The site on the ascorbate-specific PTS system EIIA component posed a mixed chemical problem. Its helices presented leucine and isoleucine side chains, while the neighbouring loops combined aromatic rings, charged groups and exposed backbone. A binder had to cover the nonpolar surface without leaving polar groups buried and unpaired.

Target sequence: MTEELIKKEHVAVGVQAKDWERAIEASGSLLVKSGAVTSEYVKQMVDSVKENGPYIVIGPGMAMAHARPSEAVHTDAVSLAVLKEAVPFGNEENDPVDLVFSFSATGAESHLHLIERLSRLLLDEEKVGQLREAKSAEDVYQIIS

Starting minibinder, 83 residues: QKVSKKKKILLHIILASGITMGSKEQYEDFIIKNAGPAFDDKKELEETLKDPKPKEKVVKKLENDKEVADKFLAAGIKLLAKQ

The binder's first helix made most of the contacts, running from target L123 past I58 and Y55 to R68. Its fourth helix and the preceding loop met the target loops around P54 and N91. All structures here, and every gain, loss or lack of effect, were estimated by computation rather than measured. Each round made replacements in the best binder so far, the incumbent, and was judged against it.

## Round 1: positions 56, 63 and 81

The combination E56→T, E63→S and A81→M ranked lower than the starting design. Threonine lost the hydrogen bond to target N91, and methionine only grazed target E116. Serine removed a negative charge from beside target E93, but any relief from that repulsion apparently failed to offset the other changes.

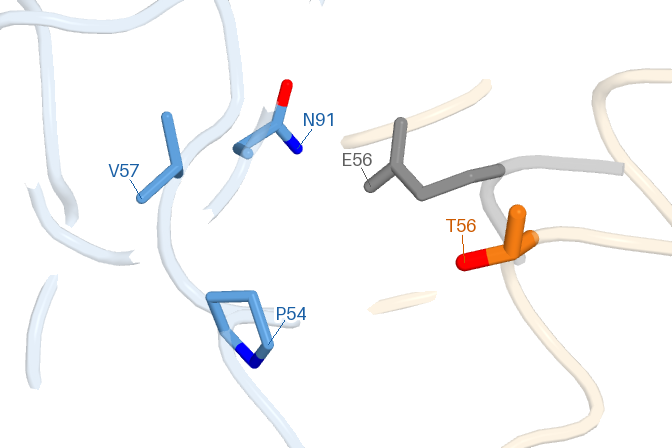
E56→T with target P54, V57 and N91, showing the old side chain in gray, the new one in orange and target residues in blue. Here and below, any dashes link polar atoms that lie close in one sampled model; the text counts only contacts that most of the models share.

## Round 2: position 16

A16→Q was predicted to diminish binding greatly. Alanine in the first helix had rested against target Y55; glutamine also reached I56 and hydrogen-bonded to H66 and the M64 backbone. Elsewhere, contacts with target A67, G90 and L112 disappeared, suggesting that making room for the longer side chain displaced the binder.

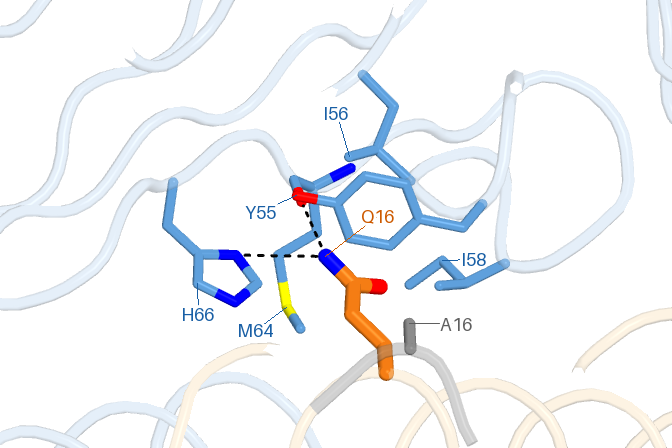
A16→Q with target Y55, I56, M64 and H66.

## Round 3: positions 7, 12 and 20

K7→T, H12→N and T20→V together ranked higher and became the incumbent. Position 7 had no stable target contact before or after, and asparagine lay against target I58 as histidine had. Valine kept the backbone hydrogen bond to target R68, but lost the hydrogen bond to H66 and confined its packing to that residue. Binder I19 also lost its backbone bond to target R68. These contacts did not explain the gain, and no single replacement could be credited.

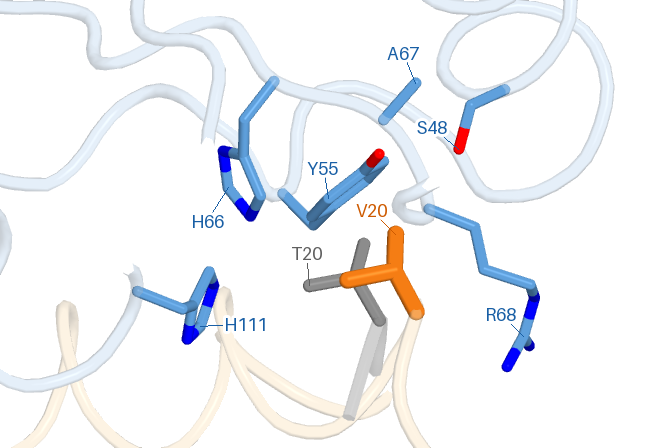
T20→V with target Y55, H66, A67 and R68.

## Round 4: position 19

Predicted binding was much weaker with I19→N. Near the end of the first helix, isoleucine had covered target N52 and Y55. Asparagine kept the Y55 contact and regained the backbone bond to R68, but left N52, while binder K53 and K55 lost their hydrogen bonds. A small polar amide was probably a poor substitute for hydrocarbon beside the tyrosine ring.

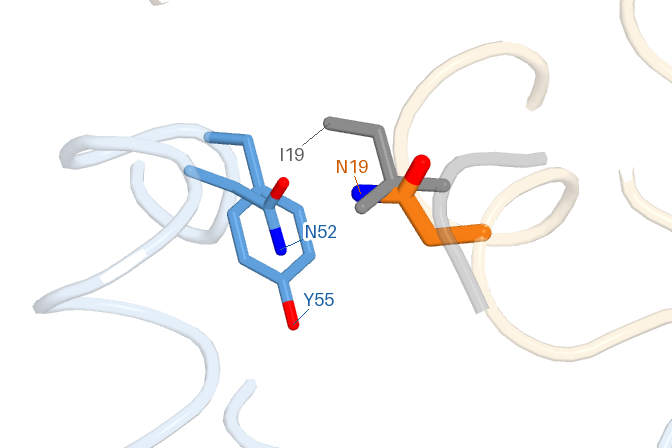
I19→N with target N52 and Y55.

## Round 5: position 9

I9→Y ranked far lower. Isoleucine had touched target L123, whereas tyrosine also spread across G59, P60, M62 and L122. Its binder neighbour L10, however, lost contact with target L123. The ring may have been too bulky for this part of the helix to sit well, despite touching more of the target.

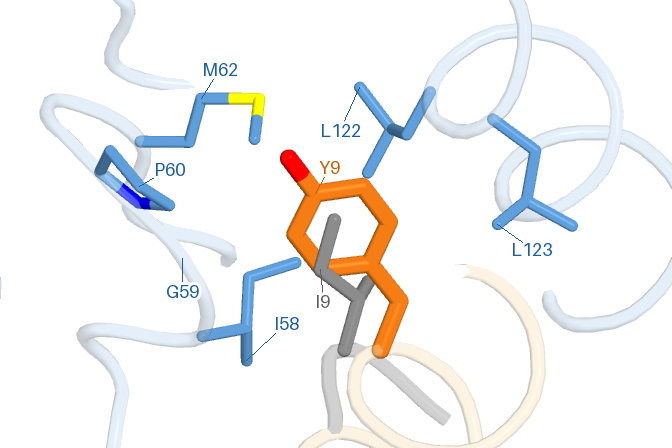
I9→Y with target G59, P60, M62, L122 and L123.

## Round 6: position 20

V20→M was predicted to be neutral, and valine stayed. Methionine preserved the contact with target H66 and the backbone bond to R68, adding packing against Y55, A67 and R68. The position evidently had room for a longer nonpolar chain, although the cost of ordering it may have cancelled any benefit.

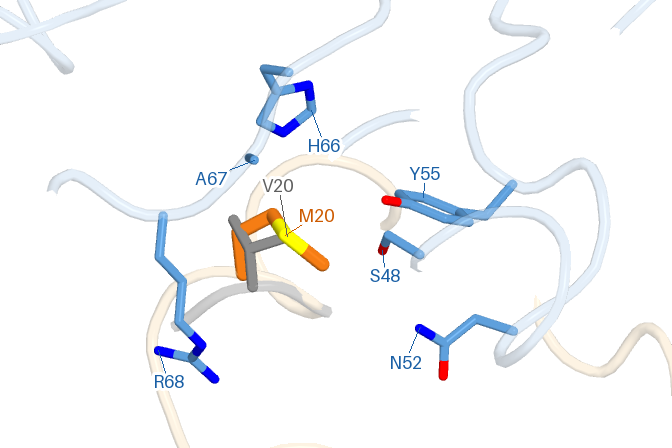
V20→M with target Y55, H66, A67 and R68.

## Round 7: positions 8, 16 and 53

K8→E, A16→T and K53→R were jointly predicted to be strongly deleterious. Glutamate turned a salt bridge with target E93 into a pairing of like charges. Threonine hydrogen-bonded to the target Y55 backbone and touched M64, but put a branched side chain where space already seemed limited. Arginine stayed on target P54 without bonding to the G90 backbone. Any of these could have contributed.

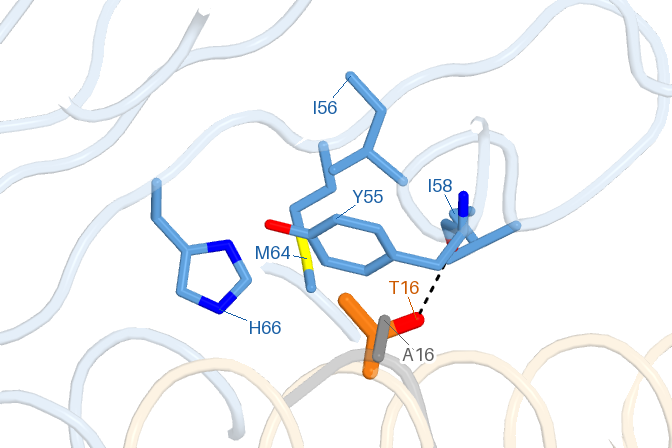
A16→T with target Y55, I56 and M64.

## Round 8: positions 12, 25 and 55

With N12→Q, E25→K and K55→A, predicted binding was weaker. Glutamine added hydrogen bonds to target N94 and the I58 backbone, and position 25 remained without a lasting contact. Alanine gave up both the packing against target Y55 and the bond to the V57 backbone, making removal of the fourth helix's lysine a plausible, though unisolated, cause.

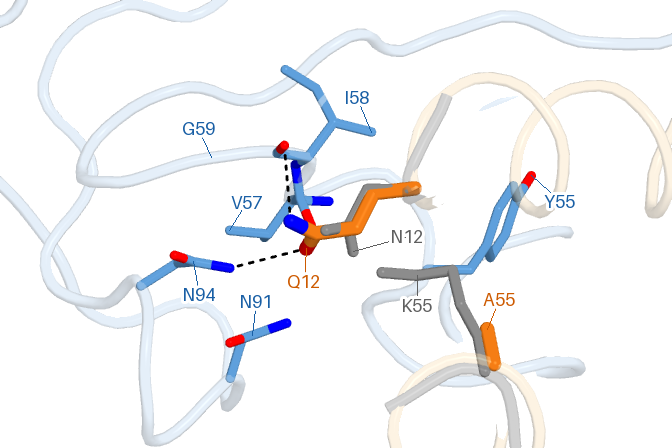
N12→Q and K55→A with target Y55, V57, I58 and N94.

## Round 9: positions 6, 53 and 56

The variant carrying K6→M, K53→R and E56→Y ranked much lower. Methionine maintained the contact with target L123. Arginine lay against target G53 and P54 but again missed G90, and tyrosine traded the hydrogen bond to target N91 for a glancing contact with Y55. Releasing this target loop may have outweighed a new bond from binder K55 to the target Y55 backbone.

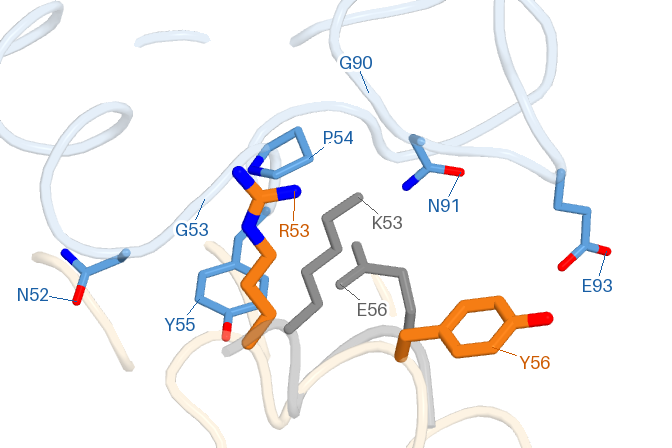
K53→R and E56→Y with target P54, Y55, G90 and N91.

## Round 10: positions 8, 12 and 13

K8→R, N12→H and I13→Y were predicted to diminish binding sharply. The binder could not be placed reliably, so its new contacts were unknown. Arginine conserved the charge that had paired with target E93, and histidine restored the starting residue. Suspicion therefore fell on tyrosine, a large ring where isoleucine had fitted among target I58, M64 and S119.

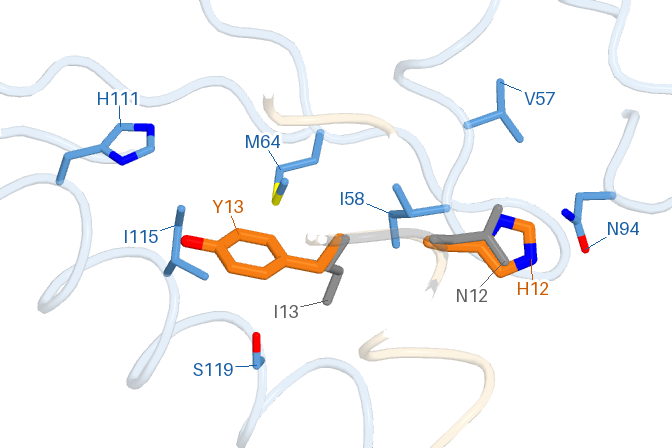
I13→Y and N12→H, laid onto the earlier design's pose, with target I58, M64, N94 and S119.

## Round 11: positions 17, 63 and 83

S17→M, E63→R and Q83→M ranked lower as a set. Where serine had made only light contact, binder M17 pressed against target H66, F103 and I115. Arginine formed a salt bridge with target E93, and the terminal residue still just brushed A108. These apparently favorable contacts did not account for the decline.

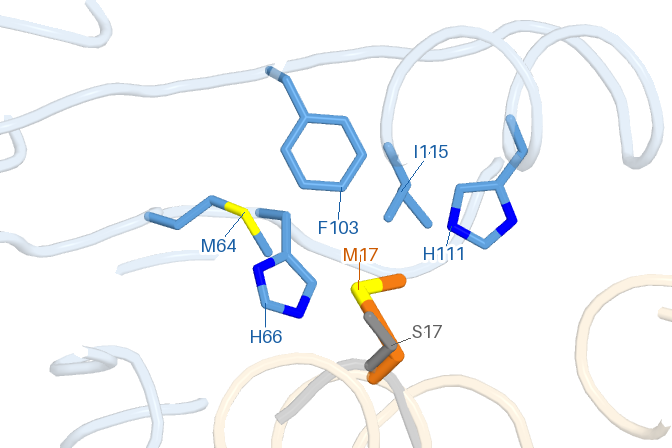
S17→M with target H66, F103, H111 and I115.

## Round 12: positions 6, 9 and 53

Predicted binding became far weaker after K6→E, I9→E and K53→Y, and no dependable binding arrangement emerged. Binder K6 and I9 had both leaned on target L123, a nonpolar partner likely to suit carboxylates poorly. Tyrosine also replaced the lysine that had bonded to target G90, so the cause remained uncertain.

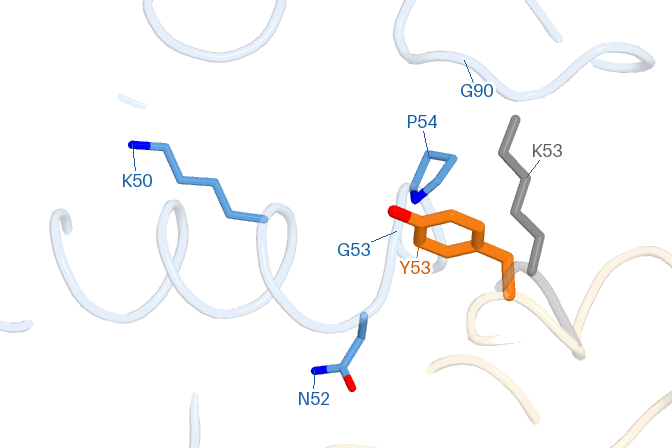
K53→Y, superimposed on the earlier design's pose, with target N52, P54 and G90.

## Round 13: positions 10, 12 and 53

L10→Y, N12→T and K53→R were predicted to be highly deleterious together. The binder's placement was again uncertain. Tyrosine might have crowded target L123, and threonine, which is less suited to helices than many residues, might have fitted poorly against target I58. Arginine had now appeared in several poor combinations, but never alone.

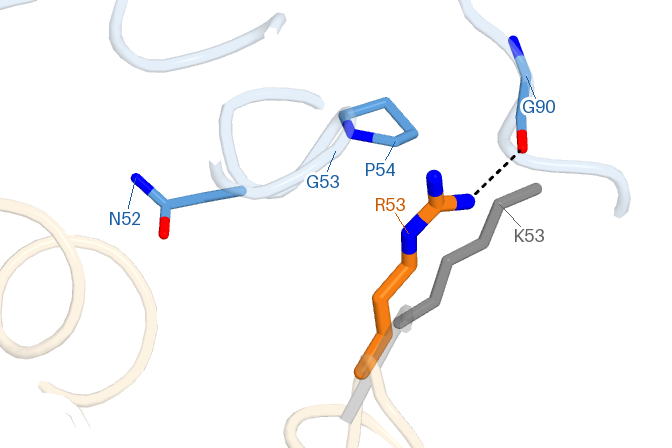
K53→R with target N52, G53, P54 and G90.

## Round 14: position 53

K53→H left predicted binding essentially unchanged and was not kept. Histidine in this binder loop held the contact with target P54 but lost the hydrogen bond to the G90 backbone, while binder V20 picked up target A67. The bond thus looked dispensable, and its loss alone was unlikely to explain the earlier large declines.

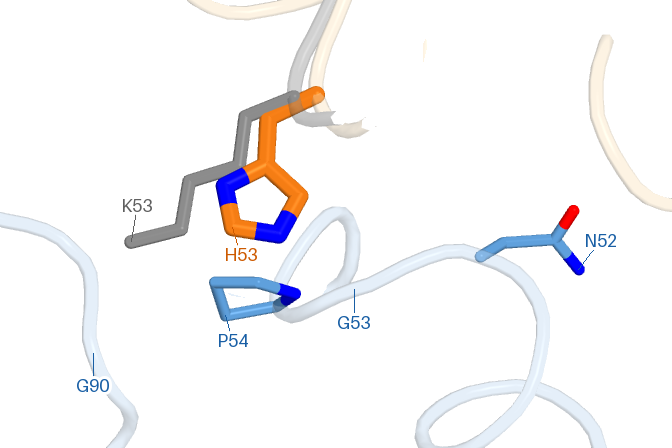
K53→H with target P54 and G90.

## Round 15: position 13

On its own, I13→H ranked far lower and yielded no trustworthy pose. Isoleucine had supplied an aliphatic surface to target I58, M64 and S119. A flat, polar imidazole probably matched neither the shape nor the chemistry there, consistent with the result for the combination that contained tyrosine at this position.

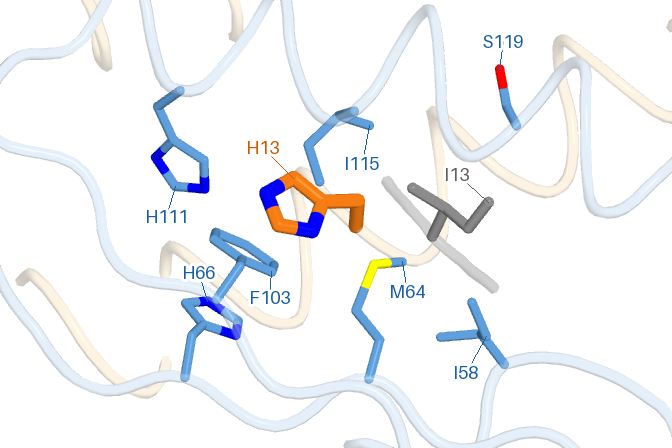
I13→H with target I58, M64, I115 and S119.

## Round 16: position 22

G22→L was predicted to boost binding greatly, and the variant became the incumbent. In the loop just after the first helix, glycine had made a backbone hydrogen bond to target R68. Leucine only skimmed that arginine, but binder V20 gained packing against target A67 and R68. With so little direct contact, the benefit may have been indirect: replacing flexible glycine could have steadied the end of the helix.

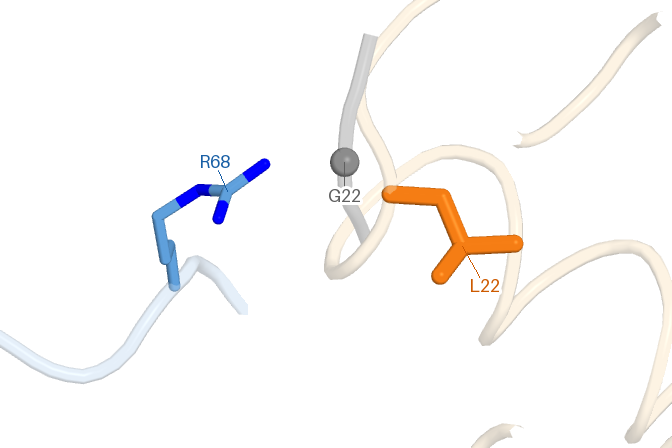
G22→L with target R68.

## Round 17: positions 19, 21 and 55

I19→S, M21→Q and K55→E gave much weaker predicted binding. Serine lost target N52 and scarcely reached Y55. Methionine had packed against target P69, A108 and H111 with a backbone bond to R68, whereas glutamine made only faint contacts. Glutamate held neither target Y55 nor V57. The combined loss of nonpolar cover offered a likely explanation.

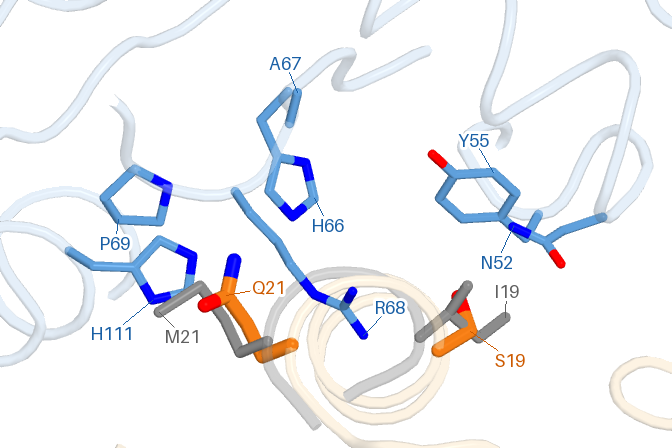
M21→Q and I19→S with target N52, Y55, R68, P69 and H111.

## Round 18: positions 41, 53 and 54

D41→S, K53→N and P54→K ranked about level with the incumbent, which was retained. Binder positions 41 and 54 had no persistent target contact in either form. Asparagine let go of both target P54 and G90, further suggesting that the contacts made by binder position 53 mattered little.

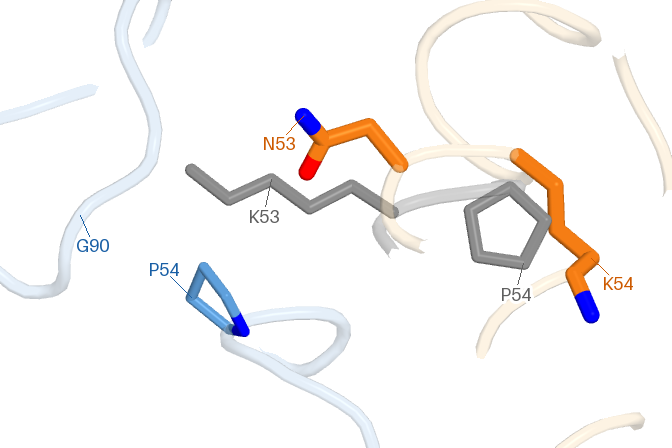
Binder K53→N and P54→K with target P54 and G90.

## The resulting design and the target's preferences

The best design came from round 16. It carried K7→T, H12→N, T20→V and G22→L, ranked far higher than the start and had a confidently predicted interface.

Final sequence: QKVSKKTKILLNIILASGIVMLSKEQYEDFIIKNAGPAFDDKKELEETLKDPKPKEKVVKKLENDKEVADKFLAAGIKLLAKQ

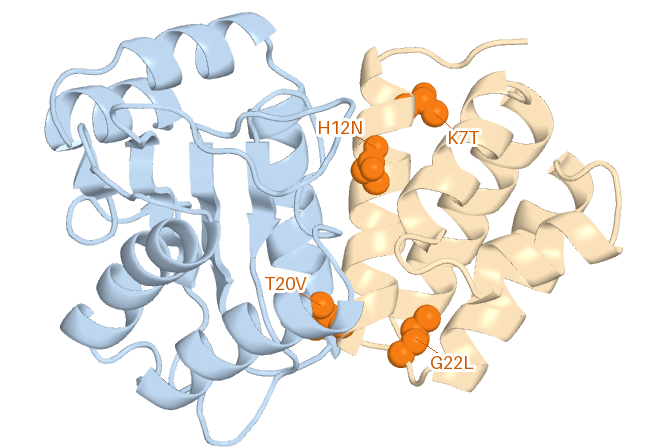
The whole final complex, with the target in pale blue, the binder in pale orange and side chains that differ from the start as orange spheres.

The predictions favored a first helix with a closely fitted, mostly aliphatic face: I9 and L10 against target L123, I13 against target I58 and M64, and a small A16 with a nonpolar I19 against target Y55. Valine or methionine served at binder position 20, beside target H66 and R68, while binder M21 covered target P69, A108 and H111. Leucine in place of glycine at binder position 22 gave the only predicted gain traceable to a single replacement.

Around that face, the predictions supported keeping binder K8 opposite target E93, binder K55 on target Y55 and V57, and binder E56 bonded to target N91, although this evidence came entirely from combined replacements. Binder position 53 tolerated histidine or asparagine.

The choices to avoid, by these predictions, were aromatic rings at binder positions 9 and 13, larger side chains at 16 and small polar ones at 19. With less certainty, so were acidic residues facing target L123 or replacing binder K8 or K55. Extra contacts and hydrogen bonds often accompanied weaker predicted binding, so the better guide was whether a side chain's size and polarity preserved the fit of the first helix.